Q: The target is an acylphosphatase from Tremellales, and the binder is a nanobody, numbered sequentially along its chain.

Target: MRSTICKMAQDIIQFKVSGAVQGVNFRYHTQKEAQKLGLRGHCYNHSDSSVQGVAAGSSEKVEQFRKWLEKGPSSAEVHNVELIKELRNASEADVEKAVGTSSGFEVRR

Starting nanobody: QLQLVESGGGLVQAGGSMRLSCAASRNISKYIVGWHRQAPGKQRELVAKIEGKLTSYADSVKGRFTISRDNTKNTVYLQMNSLKVEDTAVYYCAAKPPGSSITYWGQGTQVTVSS

Folding the sequences together gives this model.
């Protein structure tokens, strides 16, 4: 039972996208999709040619984001999406550890 | 009904590799498919899962095991590299249709890693 104000539960995923995903604006499109869904986090190019990142938000929006990652933008060819880590119903402290205090989704080098 | 048959198990030396196969009696391309294992005296644990292009792994096998599927053969694989003695277990394939509470299990295949 809620007492007064209930914070929305948040899910966190750490993801790795493999395929022809670098050099095709994958990070930019990932940022735009995450922003559309209201997710916090970041993504970056990894030296193994994957795009990796962290996203946090409502369970529904994180699920929509995961499904989007399986397809990616039309310029990319996604072969696999690995969930390196998944934390459901995370506390605000867990979210801050994973994505910091930023309210947005960043593209990192 | 769906039947799952695991194969590819056996004896391997530590540091070696082995590939398990899970052949399905019908198309499982939309199913959630996982590999589970149960070591003697331990509870069964999920080690790898695949749904569409999405994969995930238990911490104990990350970087060493890879789950994949070939939908033209209705088969899901578990490639196991850098095997350790603690990977010794019976490995089970499990498949669950989307939106279903029913999980179909194979009979399992023994993997034994000797030092």
């Amino acid at each position: 039972m809620r007492s007064t104000i209930c914070k929305m539960a948040q899910d966190i995923i750490q993801f790795k996208v493999s395929g022809a995903v670098q050099g095709v604006n994958f990070r930019y499109h990932t940022q735009k999709e995450a922003q559309k869904l209201g997710l916090r986090g970041h993504c970056y190019n990894h030296s193994d040619s994957s795009v990796q990142g962290v996203a946090a938000g409502s369970s529904e929006k994180v699920e929509q984001f995961r499904k989007w990652l399986e397809k990616g933008p039309s310029s990319a060819e996604v072969h696999n999406v690995e969930l390196i880590k998944e934390l459901r119903n995370a506390s605000e402290a867990d979210v801050e550890k994973a994505v910091g205090t930023s309210s947005g989704f960043e593209v990192r080098r | 009904q769906l039947q799952l048959v695991e194969s590819g198990g056996g004896l391997v030396q530590a540091g070696g590799s082995m590939r398990l196969s899970c052949a399905a009696s019908r198309n499982i391309s939309k199913y959630i498919v996982g590999w589970h294992r149960q070591a003697p005296g331990k509870q069964r644990e999920l080690v790898a899962k695949i749904e569409g292009k999405l994969t995930s792994y238990a911490d104990s096998v990350k970087g060493r095991f890879t789950i994949s599927r070939d939908n033209t053969k209705n088969t899901v694989y578990l490639q196991m590299n850098s095997l350790k003695v603690e990977d010794t277990a019976v490995y089970y394939c499990a498949a669950k249709p989307p939106g279903s509470s029913i999980t179909y299990w194979g009979q399992g295949t023994q993997v034994t890693v000797s030092s």

A: Every structure and binding outcome discussed here is a computed prediction, not a measurement.

Q: With the starting nanobody as the reference, is T55F good or bad for binding?

A: Very bad, by prediction. Thr55, in the binder's CDR2 loop, hydrogen-bonds to target Asn80 and pairs its backbone with Val81 and Leu83 on a target strand. With phenylalanine there, the nanobody cannot be placed reliably. The ring lacks threonine's hydroxyl and may be too bulky beside the strand.

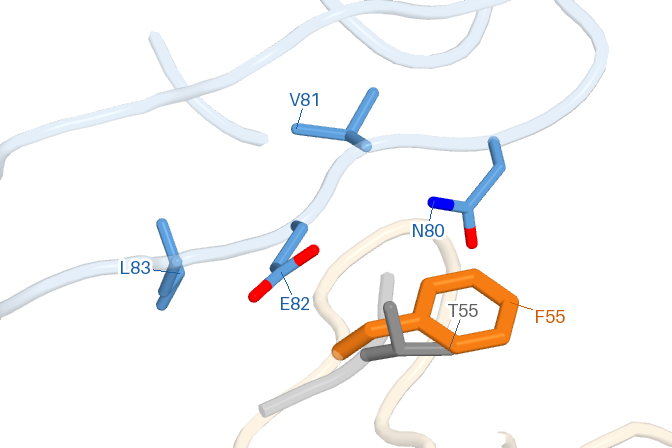
T55F overlaid on the reference pose, with the old side chain gray, the new one orange, and target Asn80, Val81, Glu82 and Leu83 blue. Only one of the repeated predictions is pictured each time, with dashes for its possible hydrogen bonds; the discussion ignores those that don't recur across predictions.

Q: Is the variant with E51H and T55Y predicted to strengthen or weaken binding?

A: To weaken it greatly. Binder Glu51 only grazes target Glu70, whereas Thr55 holds the strand, and the variant has no dependable binding mode. Another ring at 55 is the likelier culprit, given T55F, though E51H may contribute.

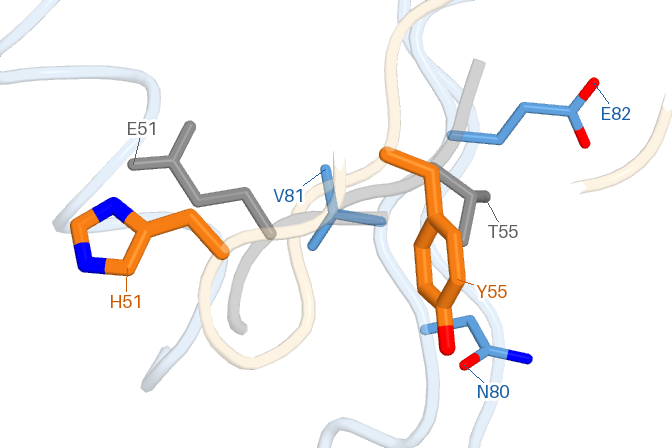
T55Y and E51H, shown with target Asn80, Val81 and Glu82.

Q: If the reference acquires L54F and T55P, which way would binding move?

A: Sharply downward, the prediction says. Binder Leu54 rests against target Val81 and Leu83, and no clear arrangement emerges after the mutations. Proline has no backbone NH to donate, so it plausibly breaks the strand pairing at 55, but its effect cannot be separated from that of Phe54.

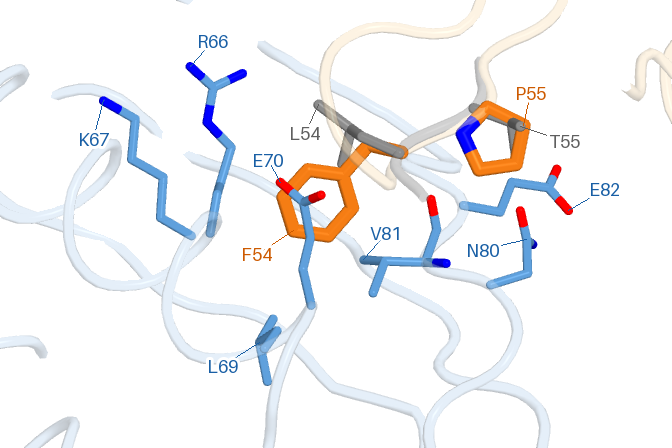
T55P and L54F overlaid on the reference pose, near target Arg66, Glu70, Asn80 and Val81.

Q: What are K53H and L54F likely to do to binding?

A: They are expected to diminish it severely. Binder Lys53 lies against Glu70 on the target helix and hydrogen-bonds to it through its own backbone, while also bonding to the backbones of target Val78 and Val81. The variant's placement is uncertain. Rigid rings may fit poorly where flexible side chains sit between helix and strand.

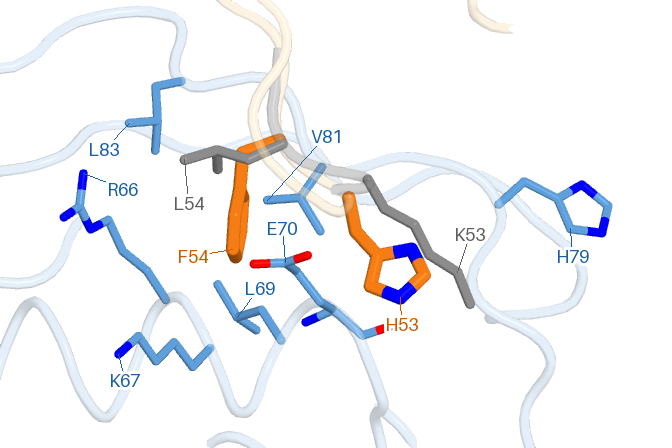
L54F and K53H overlaid on the reference pose, near target Arg66, Glu70, Val81 and Leu83.

Q: Good or bad for binding: K53L with T55V?

A: Predicted to be bad, though less drastically. Valine keeps threonine's branched shape without its hydroxyl, and leucine lacks lysine's amine. That could cost the hydrogen bonds to target Asn80 and Val78, although the new complex is too uncertain to show it.

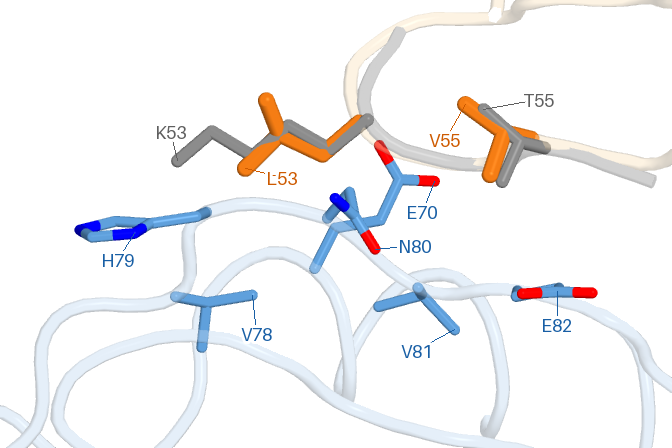
K53L and T55V, shown with target Glu70, Val78, Asn80 and Val81.

Q: Do K53Q, L54G and Y57H together strengthen or weaken predicted binding?

A: They weaken it greatly, leaving no well-defined complex. In the reference, binder Tyr57 leans on target Glu82, extending the contacts that Lys53 and Leu54 make along the strand. All three side chains shrink, so lost packing is a reasonable guess.

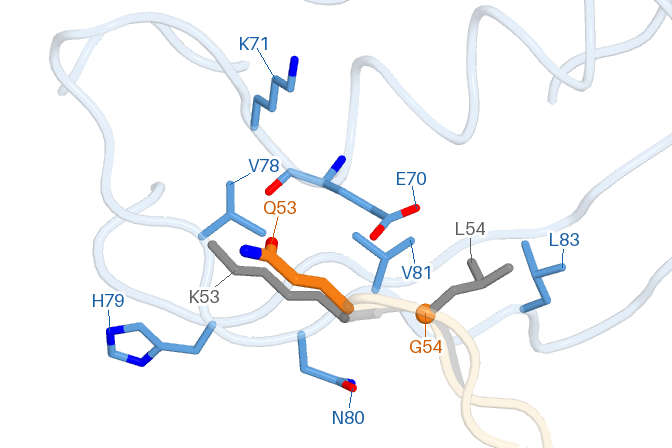
K53Q and L54G overlaid on the reference pose, near target Glu70, Val78, Val81 and Leu83.

Q: Suppose the reference acquires K96S. Where does binding go?

A: Probably nowhere; the prediction stays about flat. Binder position 96 is in CDR3, and neither lysine nor serine there keeps a lasting contact with the target. The starting nanobody remains the reference.

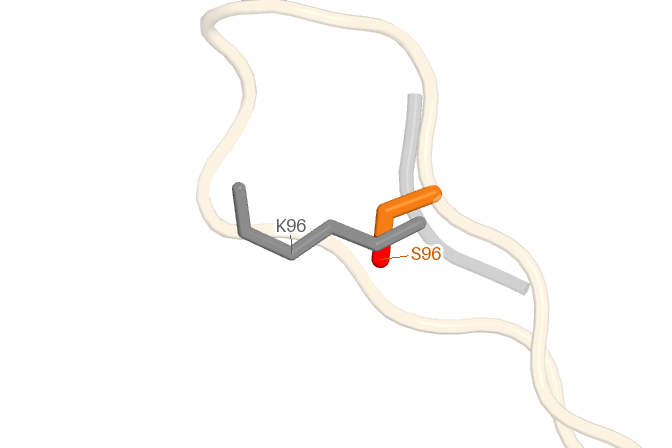
K96S, with no target residue close enough to draw.

Q: What are E51H, K53M and L54H likely to do?

A: Diminish predicted binding severely. These mutations remove the binder's Lys53 amine, put a polar ring where Leu54 meets target Val81 and Leu83, and replace the lightly engaged Glu51. No trustworthy pose results, and the blame cannot be divided among them.

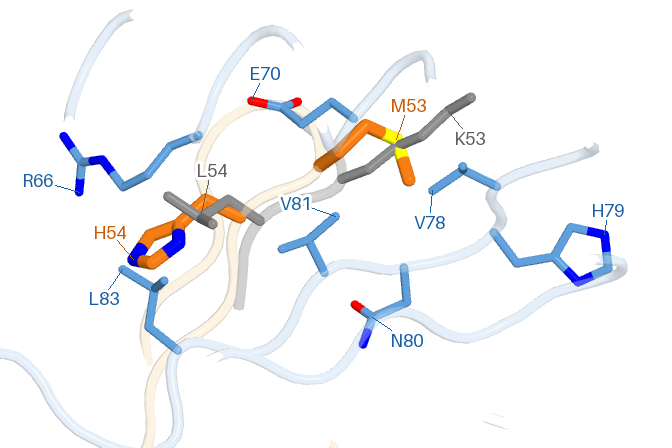
K53M and L54H overlaid on the reference pose, near target Glu70, Val78, Val81 and Leu83.

Q: Is a step combining L54M, I102A and T103S good or bad for binding?

A: Good, by prediction, and this variant becomes the reference. Binder Met54 keeps leucine's contacts with target Val81 and Leu83, also reaches Arg66 and Glu70 on the helix, and hydrogen-bonds to Glu70 through its backbone. A longer, flexible side chain may bridge helix and strand more easily. CDR3 positions 102 and 103 have no persistent target contact before or after, but they may share the credit.

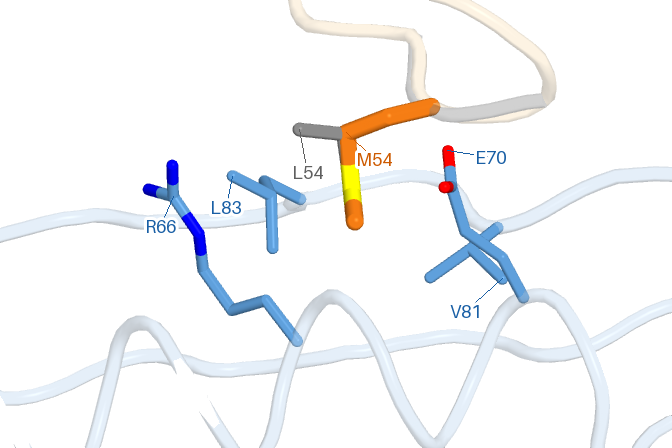
L54M, shown with target Arg66, Glu70, Val81 and Leu83.

Q: Is S56G predicted to strengthen or weaken binding?

A: To weaken it greatly. Binder Ser56 only brushes target Leu83, yet with glycine the nanobody finds no settled position. So light a contact does not explain the loss. Perhaps glycine loosens the backbone next to Thr55, which has to line up with the target strand.

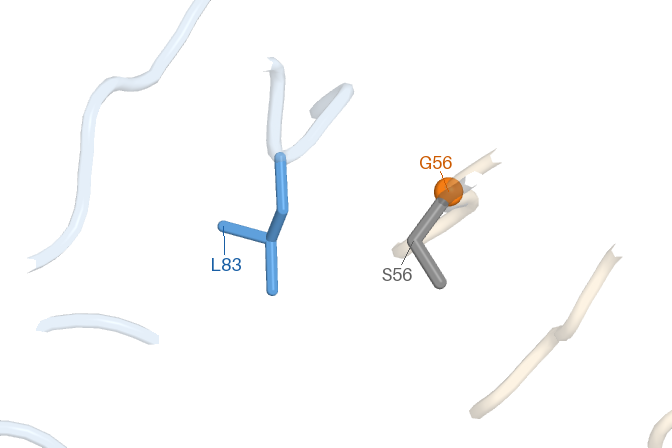
S56G, shown with target Leu83.

Q: If the reference takes on M54T and A102P, which direction would binding move?

A: Upward, the prediction says, and both mutations are carried forward. Binder Thr54 still nestles against target Arg66, Val81 and Leu83 and keeps the backbone bond to Glu70. It gives up methionine's packing against Glu70 but adds hydrogen bonds to Arg66 and Glu70. Threonine seems suited to this mixed surface, offering a hydroxyl to the charged helix residues and a methyl to the nonpolar strand residues.

Binder Glu51 also gains a salt bridge with target Arg66, while coming near the similarly charged Glu63. Position 102 still makes no stable contact, though an indirect effect of proline is possible.

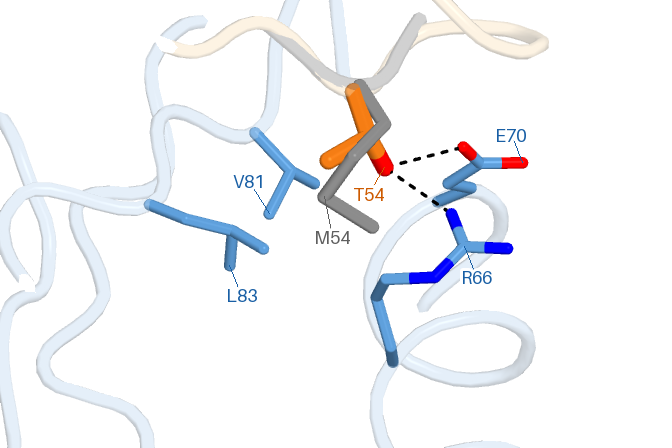
M54T, shown with target Arg66, Glu70, Val81 and Leu83.

Q: What are E51D, G52A and Y57G likely to do to binding?

A: They are expected to diminish it severely, and the binding mode becomes unclear. The shorter Asp51 may not reach target Arg66, Ala52 adds bulk where glycine skims target Glu70, and Gly57 lacks the ring that rests on target Glu82. Any of these could matter.

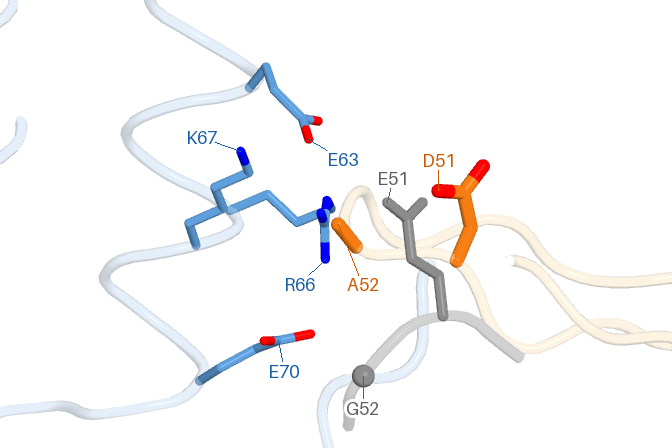
E51D and G52A overlaid on the reference pose, near target Glu63, Arg66, Lys67 and Glu70.

Q: Good or bad: T54L with Y57F?

A: Very bad for predicted binding, although the nanobody still docks. Binder Leu54 touches target Arg66, Val81 and Leu83 but loses the hydrogen bonds to Arg66 and Glu70. Phe57 sits against target Glu82 as tyrosine does. Binder Lys53 gains packing with target Val78, and Glu51 is no longer near target Glu63, yet neither change compensates. The lost bonds at 54 are the likeliest cause, though tyrosine's hydroxyl may also count.

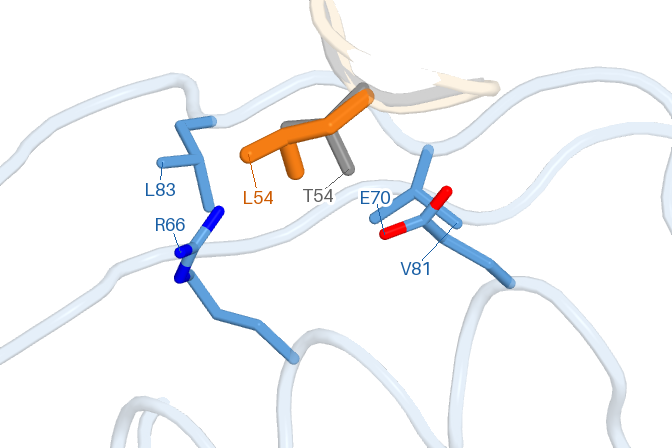
T54L, shown with target Arg66, Glu70, Val81 and Leu83.

Q: On the current reference, is K96S predicted to strengthen or weaken binding?

A: To strengthen it, so Ser96 joins the reference. Neither residue at 96 holds a contact with the target, leaving the gain unexplained. The same mutation is neutral in the starting nanobody, which suggests that its effect depends on the rest of the sequence.

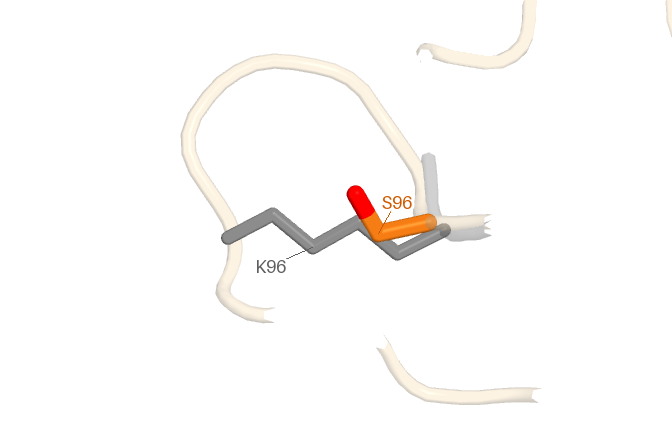
K96S, with no target residue near enough to appear.

Q: Imagine adding K53Y, T55Q and Y57R. Which way does binding move?

A: Steeply downward in the prediction, with no convincing placement. The binder residues being replaced engage target Glu70 and the strand from Val78 to Leu83. Arginine might seem a natural partner for target Glu82, but any benefit is hidden in this combination, where larger residues at 53 and 55 may disturb the backbone pairing.

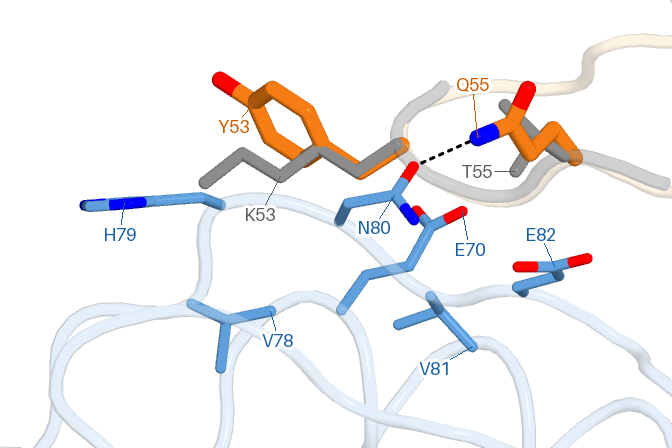
K53Y and T55Q, shown with target Glu70, Val78, Asn80, Val81 and Glu82.

Q: What are T54K and Y57H likely to do?

A: Diminish predicted binding severely, leaving the complex unresolved. Lysine removes the binder's Thr54 hydroxyl and could put a long, positive side chain beside target Arg66. Histidine offers target Glu82 a smaller ring than Tyr57 does. This step does not distinguish the two effects.

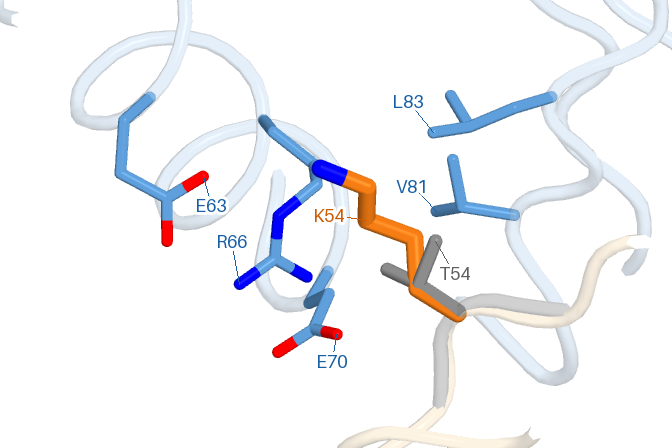
T54K overlaid on the reference pose, near target Glu63, Arg66, Glu70, Val81 and Leu83.

Q: Which design comes out best overall?

A: The one carrying L54T, K96S, I102P and T103S relative to the start. It is predicted to bind far better than the starting nanobody, and its interface is modelled with confidence.

Its sequence is: QLQLVESGGGLVQAGGSMRLSCAASRNISKYIVGWHRQAPGKQRELVAKIEGKTTSYADSVKGRFTISRDNTKNTVYLQMNSLKVEDTAVYYCAASPPGSSPSYWGQGTQVTVSS

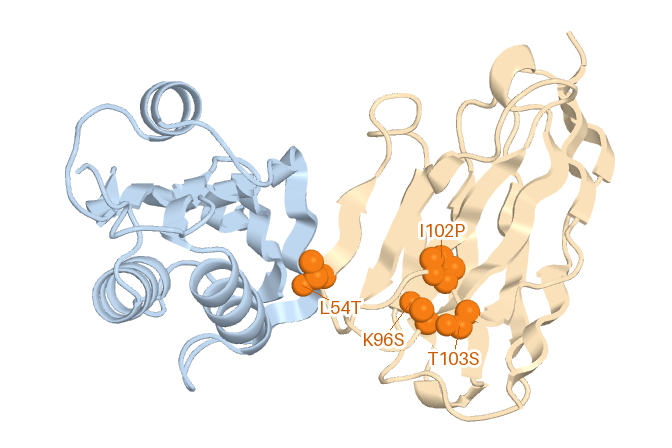
The whole final complex, with the target pale blue, the binder pale orange and the side chains that differ from the start as orange spheres.

Q: What does this target want from a binder?

A: The predictions favor a CDR2 that pairs its backbone with the target strand at Val81 and Leu83 while engaging Arg66 and Glu70 on the neighboring helix. On the binder, that means a long, amine-tipped Lys53 reaching the backbone of target Val78, and a small, hydroxyl-bearing Thr55 for target Asn80. At 54 they favor a side chain that contacts both helix and strand, with threonine, which both packs and hydrogen-bonds, present in the best designs. Around this core, the binder's acidic Glu51 pairs with target Arg66, aromatic Tyr57 rests on target Glu82, and framework Lys62 bonds to the backbone of target Ile84.

The clearest things to avoid are phenylalanine at 55 and glycine at 56, each predicted to be very damaging alone. Every variant that replaces Glu51, Lys53 or Tyr57 also fares worse, as do those with proline at 55 or with a ring, glycine or lysine at 54, though that evidence comes only from combined mutations. CDR3 can influence predicted binding without a steady contact, but the interface itself rests mainly on CDR2.